Scientist: Let's start with the surface. The target is a YcfA family protein from bacteria, possibly one domain of it, and the binder is a nanobody. Which part of the target does it cover? Residues are numbered straight along each chain.

Target sequence: MSPRLPNITAKEAASAFAKAGFKLVGQRGSHARMKNAEGVQIVIPMHTGDIKRPLLKAAIKQAGLTETEFRKLL
Starting nanobody: EVQLQASGGGLVQAGGSLRLSCAASGSDFLALAWAWYRQSPGKERELVAKSRGGSTYYADSVKGRFTISNDAAKNTVDLQMNSLKPEDTAVYYCNAELWEIEDGVIVDANVWGQGTQVTVSS

In silico complex, binder last:
């Protein structure tokens, strides 16, 4: 059985992306923006509570990570 | 390490205007909220205005006269102060609530700038 992504907050997701080399670069509305050294940008919704899973999966894909790679950073 | 630098204070006649500015410098941070506080001699520091996620708050004593605004691209917050009164005389401080990266983890931080003196003569 493949491990599933846990439910996590925006801060927990941002921390995992920071470990992957992304830096905080700004905010647009209710979304934090992060960027890595290659110029790849992602957005993380900053709602209270856990990030909705489709949005988290989209951010992981935008970051160029597999879900397995992302889980290792949690 | 994030530092805040406030500027724009000075001496102004009652009824006049001043614009305060506060800039955050540093790397690997995100400002979530900005605030201006003020403190007169012998009094407690009081919240004047706050901006968070597009929502604003103003103390009753300044509503309609002061406007807080921020520029996310520049990491600055301003306070436009109109119709100034002698009672507005104080040292004004900017404050920011931030996310910072610390050892690969996002942490909350609350940072204060140096004060800037505003003096309103009657």
């Amino acid at each position: 059985m493949s491990p599933r992504l846990p439910n996590i907050t925006a801060k927990e997701a941002a921390s995992a992306f920071a470990k992957a080399g992304f830096k905080l670069v700004g905010q647009r509305g209710s979304h934090a923006r992060m960027k890595n050294a290659e110029g790849v940008q992602i957005v993380i919704p900053m709602h209270t509570g856990d990030i909705k899973r489709p949005l988290l999966k989209a951010a992981i894909k935008q970051a160029g990570l597999t879900e397995t790679e992302f889980r290792k950073l949690l | 390490e994030v530092q805040l630098q406030a500027s724009g204070g000075g001496l102004v006649q009652a009824g006049g205007s001043l614009r305060l500015s506060c800039a955050a410098s540093g790397s690997d941070f995100l400002a979530l909220a900005w605030a201006w506080y003020r403190q007169s001699p012998g009094k407690e520091r009081e919240l004047v205005a706050k901006s968070r996620g597009g929502s604003t708050y103003y103390a009753d004593s300044v509503k309609g006269r002061f406007t807080i605004s921020n520029d996310a691209a520049k990491n600055t917050v301003d306070l436009q102060m109109n119709s100034l009164k002698p009672e507005d005389t104080a040292v004004y401080y900017c404050n920011a609530e931030l996310w910072e990266i610390e050892d690969g983890v996002i942490v909350d931080a609350n940072v204060w700038g140096q004060g800037t003196q505003v003096t309103v003569s009657s």

Colleague: It covers a mostly greasy patch with lysines around it. One helix offers A10, K11, A14, S15 and A18, the strands offer K23, L24, G26, Q27 and A32, and M46 sits in a loop. The binder reaches these with CDR1 and CDR3. In CDR1, D28 pairs its charge with target K23, L30 lies over the strands and L32 meets M46. In CDR3, W99, I101 and I106 cover the helix and L24, and D108 forms a salt bridge with target K11. All of this is computed, not measured: the complexes are predicted structures, and binding is judged from how good their modelled interfaces look.

Scientist: The first step puts an aromatic into CDR2, with G53F. Up, down or flat?

Colleague: Flat, by the prediction, so the parent stays as it is. G53 has no steady contact with the target. F53 reaches target M46, and the binder's W99 also gains A14. An aromatic against methionine is reasonable chemistry, but here the extra contact seems to add little.

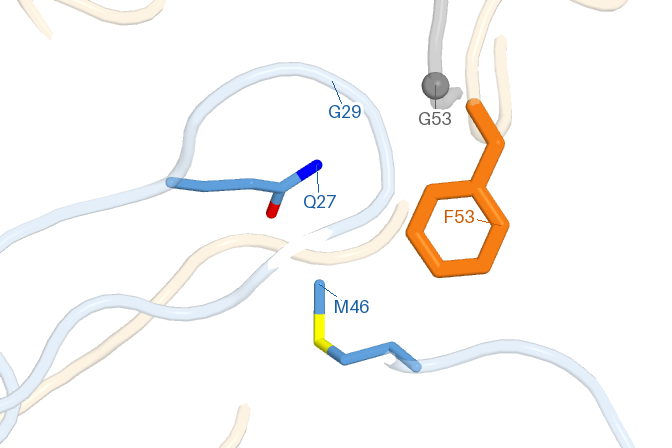
Close-up of G53F, with the old side chain in gray, the new one in orange and target residues Q27, G29 and M46 in blue. These views use one predicted model apiece and draw its polar contacts as dashes; the text follows the consensus of the predictions, so the two can differ.

Scientist: Next is CDR1, with L30M. What is the expected effect on binding?

Colleague: No effect is expected, and the parent is unchanged. L30 covers target L24, G26, Q27 and A32. M30 keeps all four and adds M46. Both side chains are greasy and similar in size, which probably explains the tie.

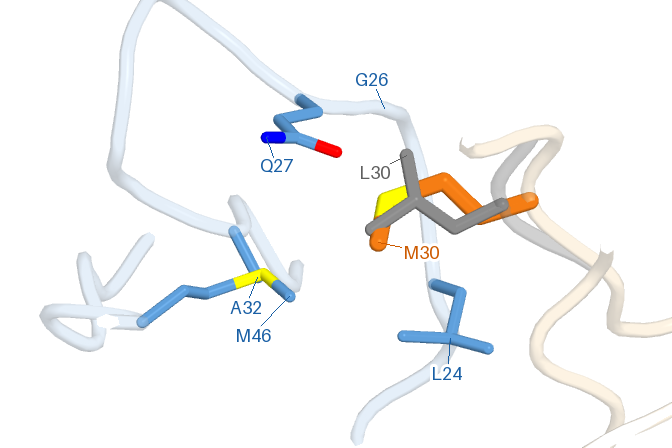
Close-up of L30M, with target residues L24, G26, Q27, A32 and M46.

Scientist: At the far end of CDR3, does D108M outperform the parent?

Colleague: No, it is predicted to underperform, so D108 stays. The aspartate makes a salt bridge with target K11. Methionine has no charge to offer that lysine, which is the likely reason, and the model finds no dependable placement for it.

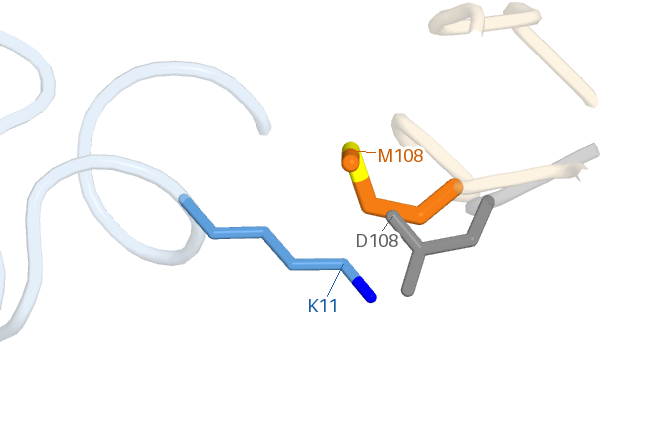
Close-up of D108M, with target residue K11.

Scientist: I106F, also in CDR3, swaps one greasy side chain for a larger one. Its effect?

Colleague: Negative, according to the model, and I106 is kept. The isoleucine sits against target K11, A14, S15 and L24, and its backbone hydrogen-bonds to S15. F106 has no reliable pose. I infer that the flat, bulky ring is a poor fit here.

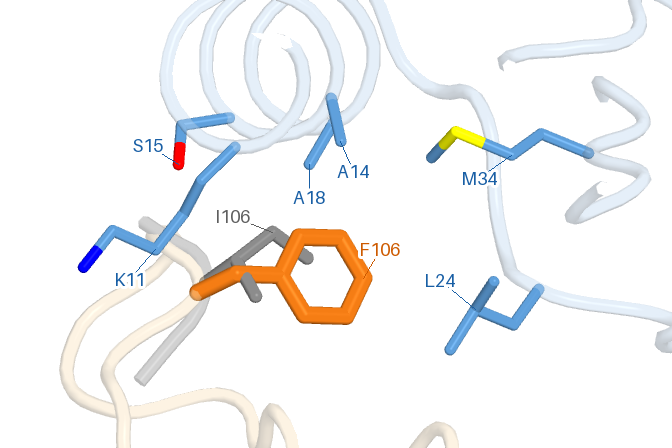
Close-up of I106F, with target residues K11, A14, S15, A18, L24 and M34.

Scientist: Now two mutations together, L32A in CDR1 and W99F in CDR3. Which way does the predicted affinity shift?

Colleague: Downward; affinity likely drops, and neither mutation is carried forward. L32 rests on target M46, while W99 spans A10, K11, L24 and M46. Both replacements are smaller, so lost greasy surface is a fair guess. The step can't say which one costs more, and neither new side chain is placed with confidence.

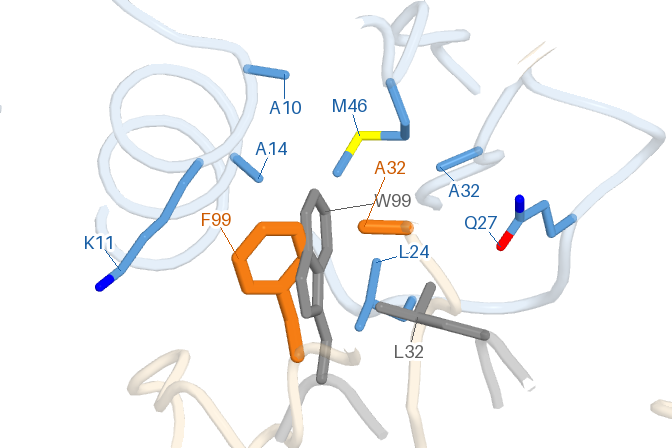
Close-up of W99F and L32A, with target residues A10, K11, A14, L24, Q27, A32 and M46.

Scientist: L32E tests that CDR1 position alone. Up, down or flat?

Colleague: Down, as predicted, and the parent keeps L32. The leucine's partner is target M46, a greasy side chain. Glutamate would bring a negative charge to it, probably a poor match, and its modelled position is uncertain.

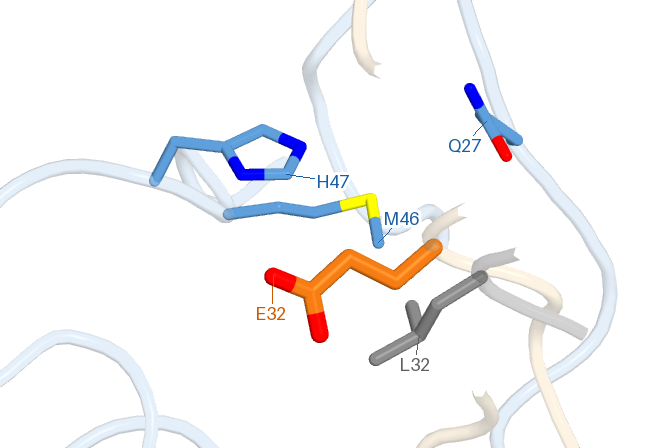
Close-up of L32E, with target residues Q27, M46 and H47.

Scientist: Back to position 108, with D108Q. Glutamine is at least polar. What should I expect?

Colleague: Expect diminished binding; D108 stays again. Glutamine can hydrogen-bond, but it can't form the aspartate's salt bridge with target K11. Since M108 was also predicted to be worse, the negative charge itself seems to matter. Q108 has no trustworthy pose either.

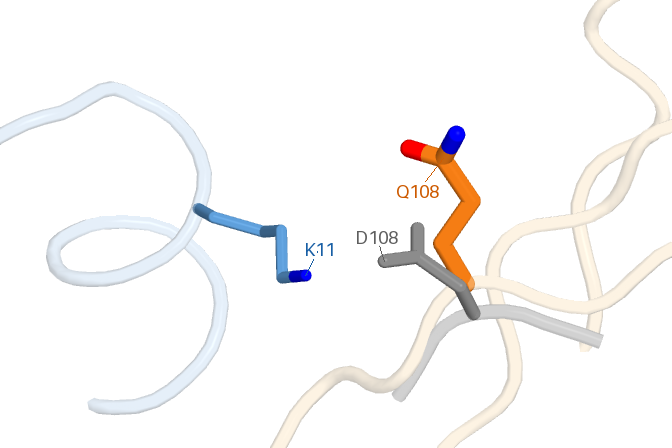
Close-up of D108Q, with target residue K11.

Scientist: D28A removes the other acid, the one in CDR1. Does it outperform the parent?

Colleague: No, the prediction is that it underperforms, and D28 remains. The aspartate lies against target K23 and forms a salt bridge with it. Alanine is small and uncharged, so that pairing is gone, which likely explains the loss. The variant's own pose is not dependable.

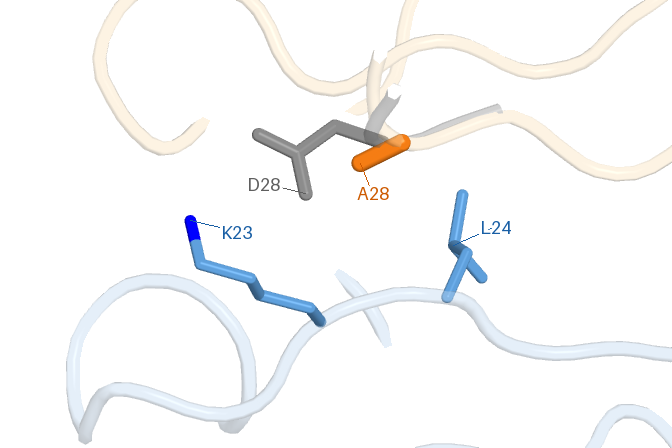
Close-up of D28A, the variant laid onto the earlier design's pose, with target residues K23 and L24.

Scientist: L30Q, then, at a CDR1 position where methionine made no difference. In a word?

Colleague: Negative, the model suggests, so L30 stays. The leucine covers target L24, G26, Q27 and A32. Glutamine is about as long but polar, and probably suits that largely greasy strand surface less well. Where it would settle is unclear.

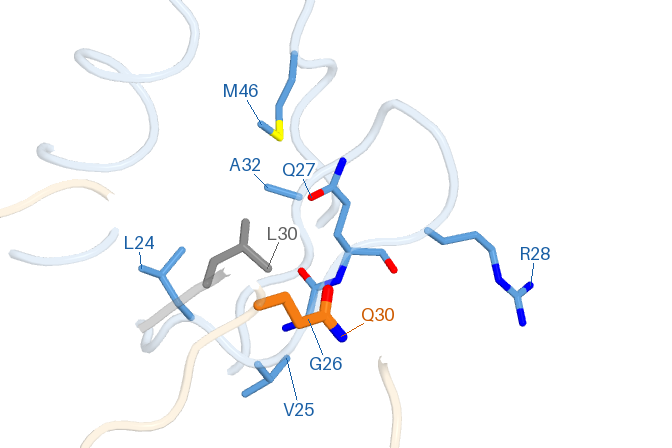
Close-up of L30Q, the variant laid onto the earlier design's pose, with target residues L24, V25, G26, Q27, R28, A32 and M46.

Scientist: Another pair: L30A in CDR1 with V105N in CDR3. Which direction?

Colleague: Upward; affinity likely rises, and both mutations enter the parent. A30 touches target G26, A32 and M46, giving up L24 and Q27. N105 only grazes S15 and K19, just as V105 did. The binder's W99 gains A14, A32 and I44. Perhaps the smaller side chain at 30 lets the tryptophan reach more of the target, but the two mutations came together, so the credit can't be divided.

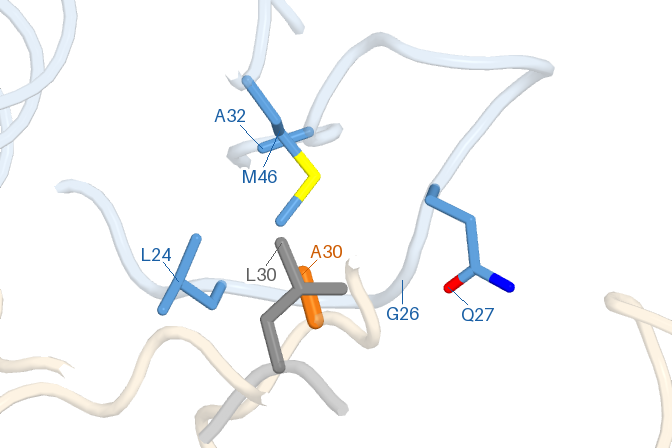
Close-up of L30A, with target residues L24, G26, Q27, A32 and M46.

Scientist: On that new parent, L32F in CDR1 comes with G104Q in CDR3. Up, down or flat?

Colleague: Flat, on the model's reading, and neither is adopted. F32 still meets target M46, as L32 did. G104 only brushes the helix, while Q104 rests on target K19, and the binder's N105 gains a hydrogen bond to K19. Against that, A30 loses M46. Gains and losses may cancel, though the pair hides what each mutation does.

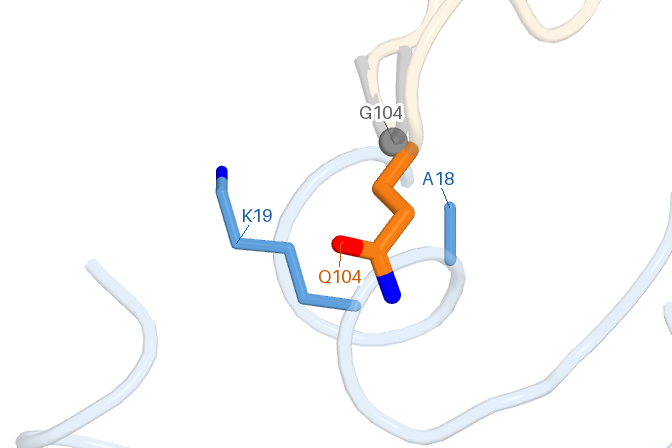
Close-up of G104Q, with target residues A18 and K19.

Scientist: F29S is in CDR1. What is the expected effect?

Colleague: Binding is expected to diminish, and by a lot; F29 stays. That is surprising from the contacts alone, because F29 only skims target L24, V25 and G26. They don't explain so large a drop. Serine is small and polar, so I suspect the position needs a large greasy group. S29 has no settled pose.

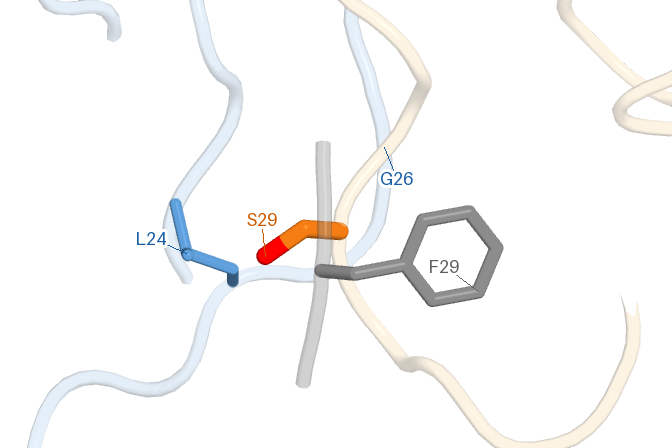
Close-up of F29S, the variant laid onto the earlier design's pose, with target residues L24 and G26.

Scientist: I106V trims the CDR3 side chain that phenylalanine enlarged. Does it outperform the parent?

Colleague: Yes, it is predicted to outperform, and V106 joins the parent. Valine keeps target K11, A14 and S15, along with the backbone hydrogen bond to S15, and gives up L24. Elsewhere, the binder's D28 side chain now hydrogen-bonds to the backbone of L24, and F29 pairs with L24 backbone to backbone. I101 lets go of K23. With phenylalanine predicted worse, a compact greasy side chain seems to fit best here.

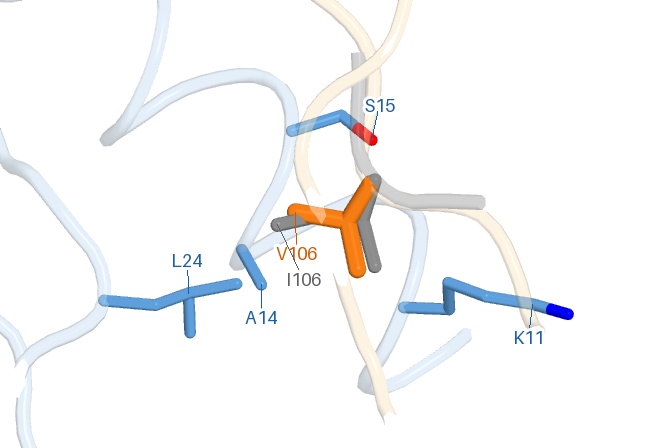
Close-up of I106V, with target residues K11, A14, S15 and L24.

Scientist: A31I enlarges a small CDR1 side chain. In a word?

Colleague: Positive, by prediction, and I31 is carried forward. A31 only skims target Q27 and M46. With I31, the residue's backbone hydrogen-bonds to Q27, although F29 loses its backbone bond with L24. The added greasy bulk may help this stretch settle, but the contacts don't show how.

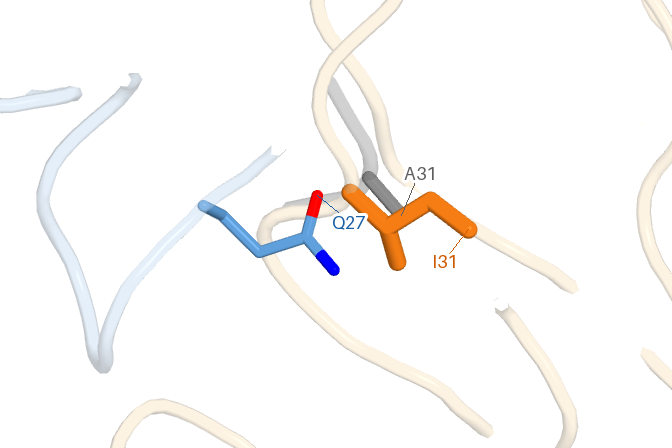
Close-up of A31I, with target residue Q27.

Scientist: G53F comes round again, now on a changed parent. Which way does affinity move?

Colleague: Neither direction; affinity is likely unchanged, and G53 stays. G53 now grazes target G29 and S30, and F53 rests on S30 and M46. The binder's I101 gains A18, while A30 trades M46 for G26. As before, new contacts for the ring bring no predicted benefit.

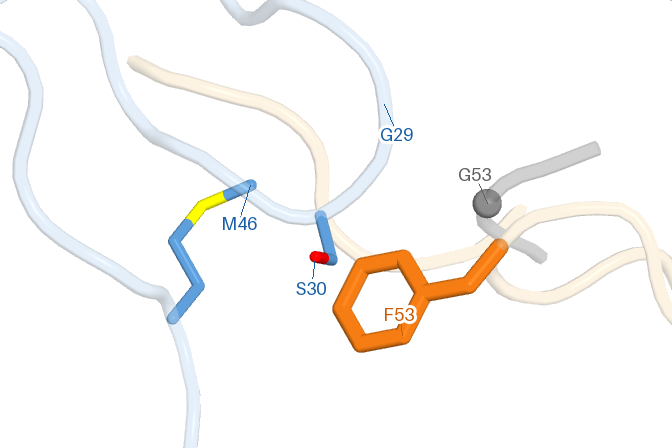
Close-up of G53F, with target residues G29, S30 and M46.

Scientist: I31R, at the CDR1 position just changed. Up, down or flat?

Colleague: Down, and steeply, in the prediction; I31 is kept. The backbone hydrogen bond to target Q27 survives, and the arginine even lies against Q27. But the binder's D28 loses its contact with K23. Another positive charge probably suits this lysine-bearing surface badly.

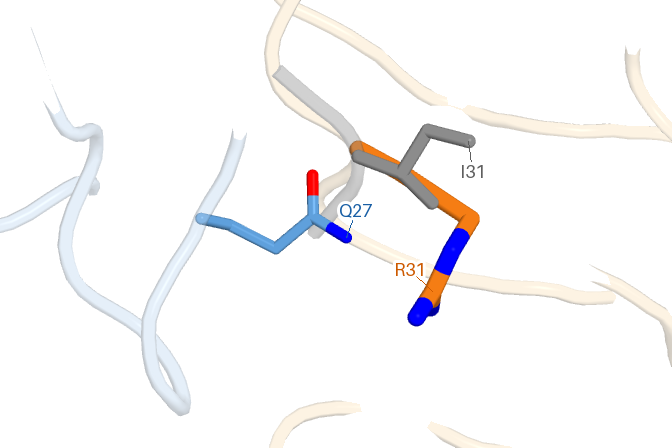
Close-up of I31R, with target residue Q27.

Scientist: D28W trades the CDR1 acid for a large aromatic. What do you expect?

Colleague: Much diminished binding is expected, so D28 stays. In the parent, it lies against target K23, and its side chain hydrogen-bonds to the backbone of L24. Tryptophan is bulky and has no negative charge for the lysine, a likely reason for the loss. No firm pose emerges for W28.

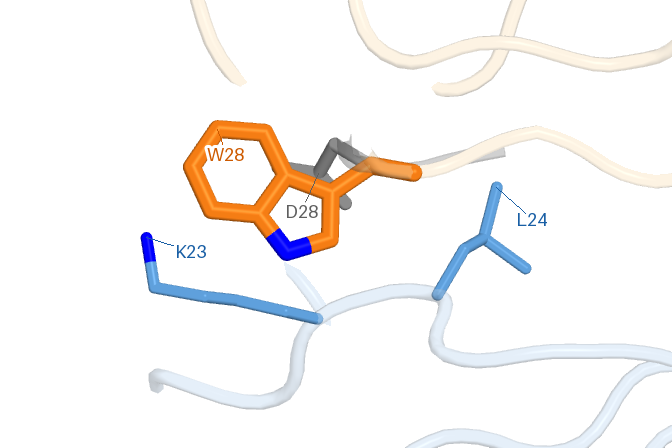
Close-up of D28W, with target residues K23 and L24.

Scientist: And F29E in CDR1 with N105H in CDR3: does the pair outperform the parent?

Colleague: No, it is predicted to underperform badly, and neither is kept. E29 gains a backbone-to-backbone hydrogen bond with target G26, and H105 grazes S15 and K19 just as N105 did. So the contacts don't explain the fall. Losing the greasy ring at 29 is a plausible cause, given how F29S fared, but histidine's share is unknown.

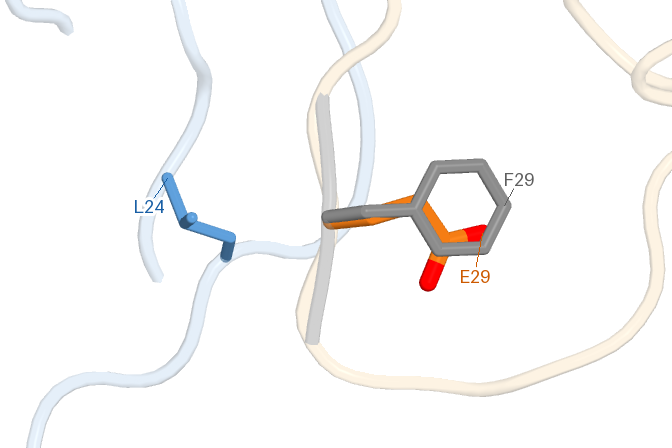
Close-up of F29E, with target residue L24.

Scientist: So which design is the overall best?

Colleague: The parent from the A31I step. It carries L30A, A31I, V105N and I106V, and is predicted to be far better than the starting nanobody.

Final nanobody: EVQLQASGGGLVQAGGSLRLSCAASGSDFAILAWAWYRQSPGKERELVAKSRGGSTYYADSVKGRFTISNDAAKNTVDLQMNSLKPEDTAVYYCNAELWEIEDGNVVDANVWGQGTQVTVSS

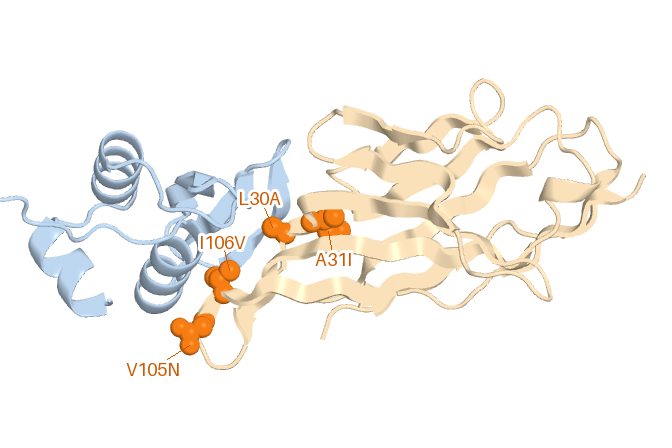
The whole final complex, with the target in pale blue, the binder in pale orange and the side chains that differ from the start as orange spheres.

Scientist: What does this target want from a binder, then?

Colleague: The predictions favor negative charge at both edges: D28 near target K23 and D108 on K11. Every replacement tried at either position was predicted to be worse.

Between them, they favor greasy side chains of the right size. Position 29 seems to want its phenylalanine: serine fell far, and so did glutamate, though that came with N105H. At 30, leucine and methionine tie and glutamine loses; alanine appears in the best design, but arrived with V105N. At 31, isoleucine beats alanine, and arginine is strongly disfavored. Position 32 should stay greasy to meet M46: glutamate loses, while phenylalanine looks tolerable, though only seen beside G104Q. At 106, valine beats isoleucine, and phenylalanine is too much.

W99 touches more of the target than any other binder residue, so I'd keep it, but its only test was paired with L32A. And contact alone is a weak guide: F53 gained some twice with no predicted gain in binding. Avoid losing the acids, adding positive charge at 31, putting polar groups at 29 or 30, or crowding 106.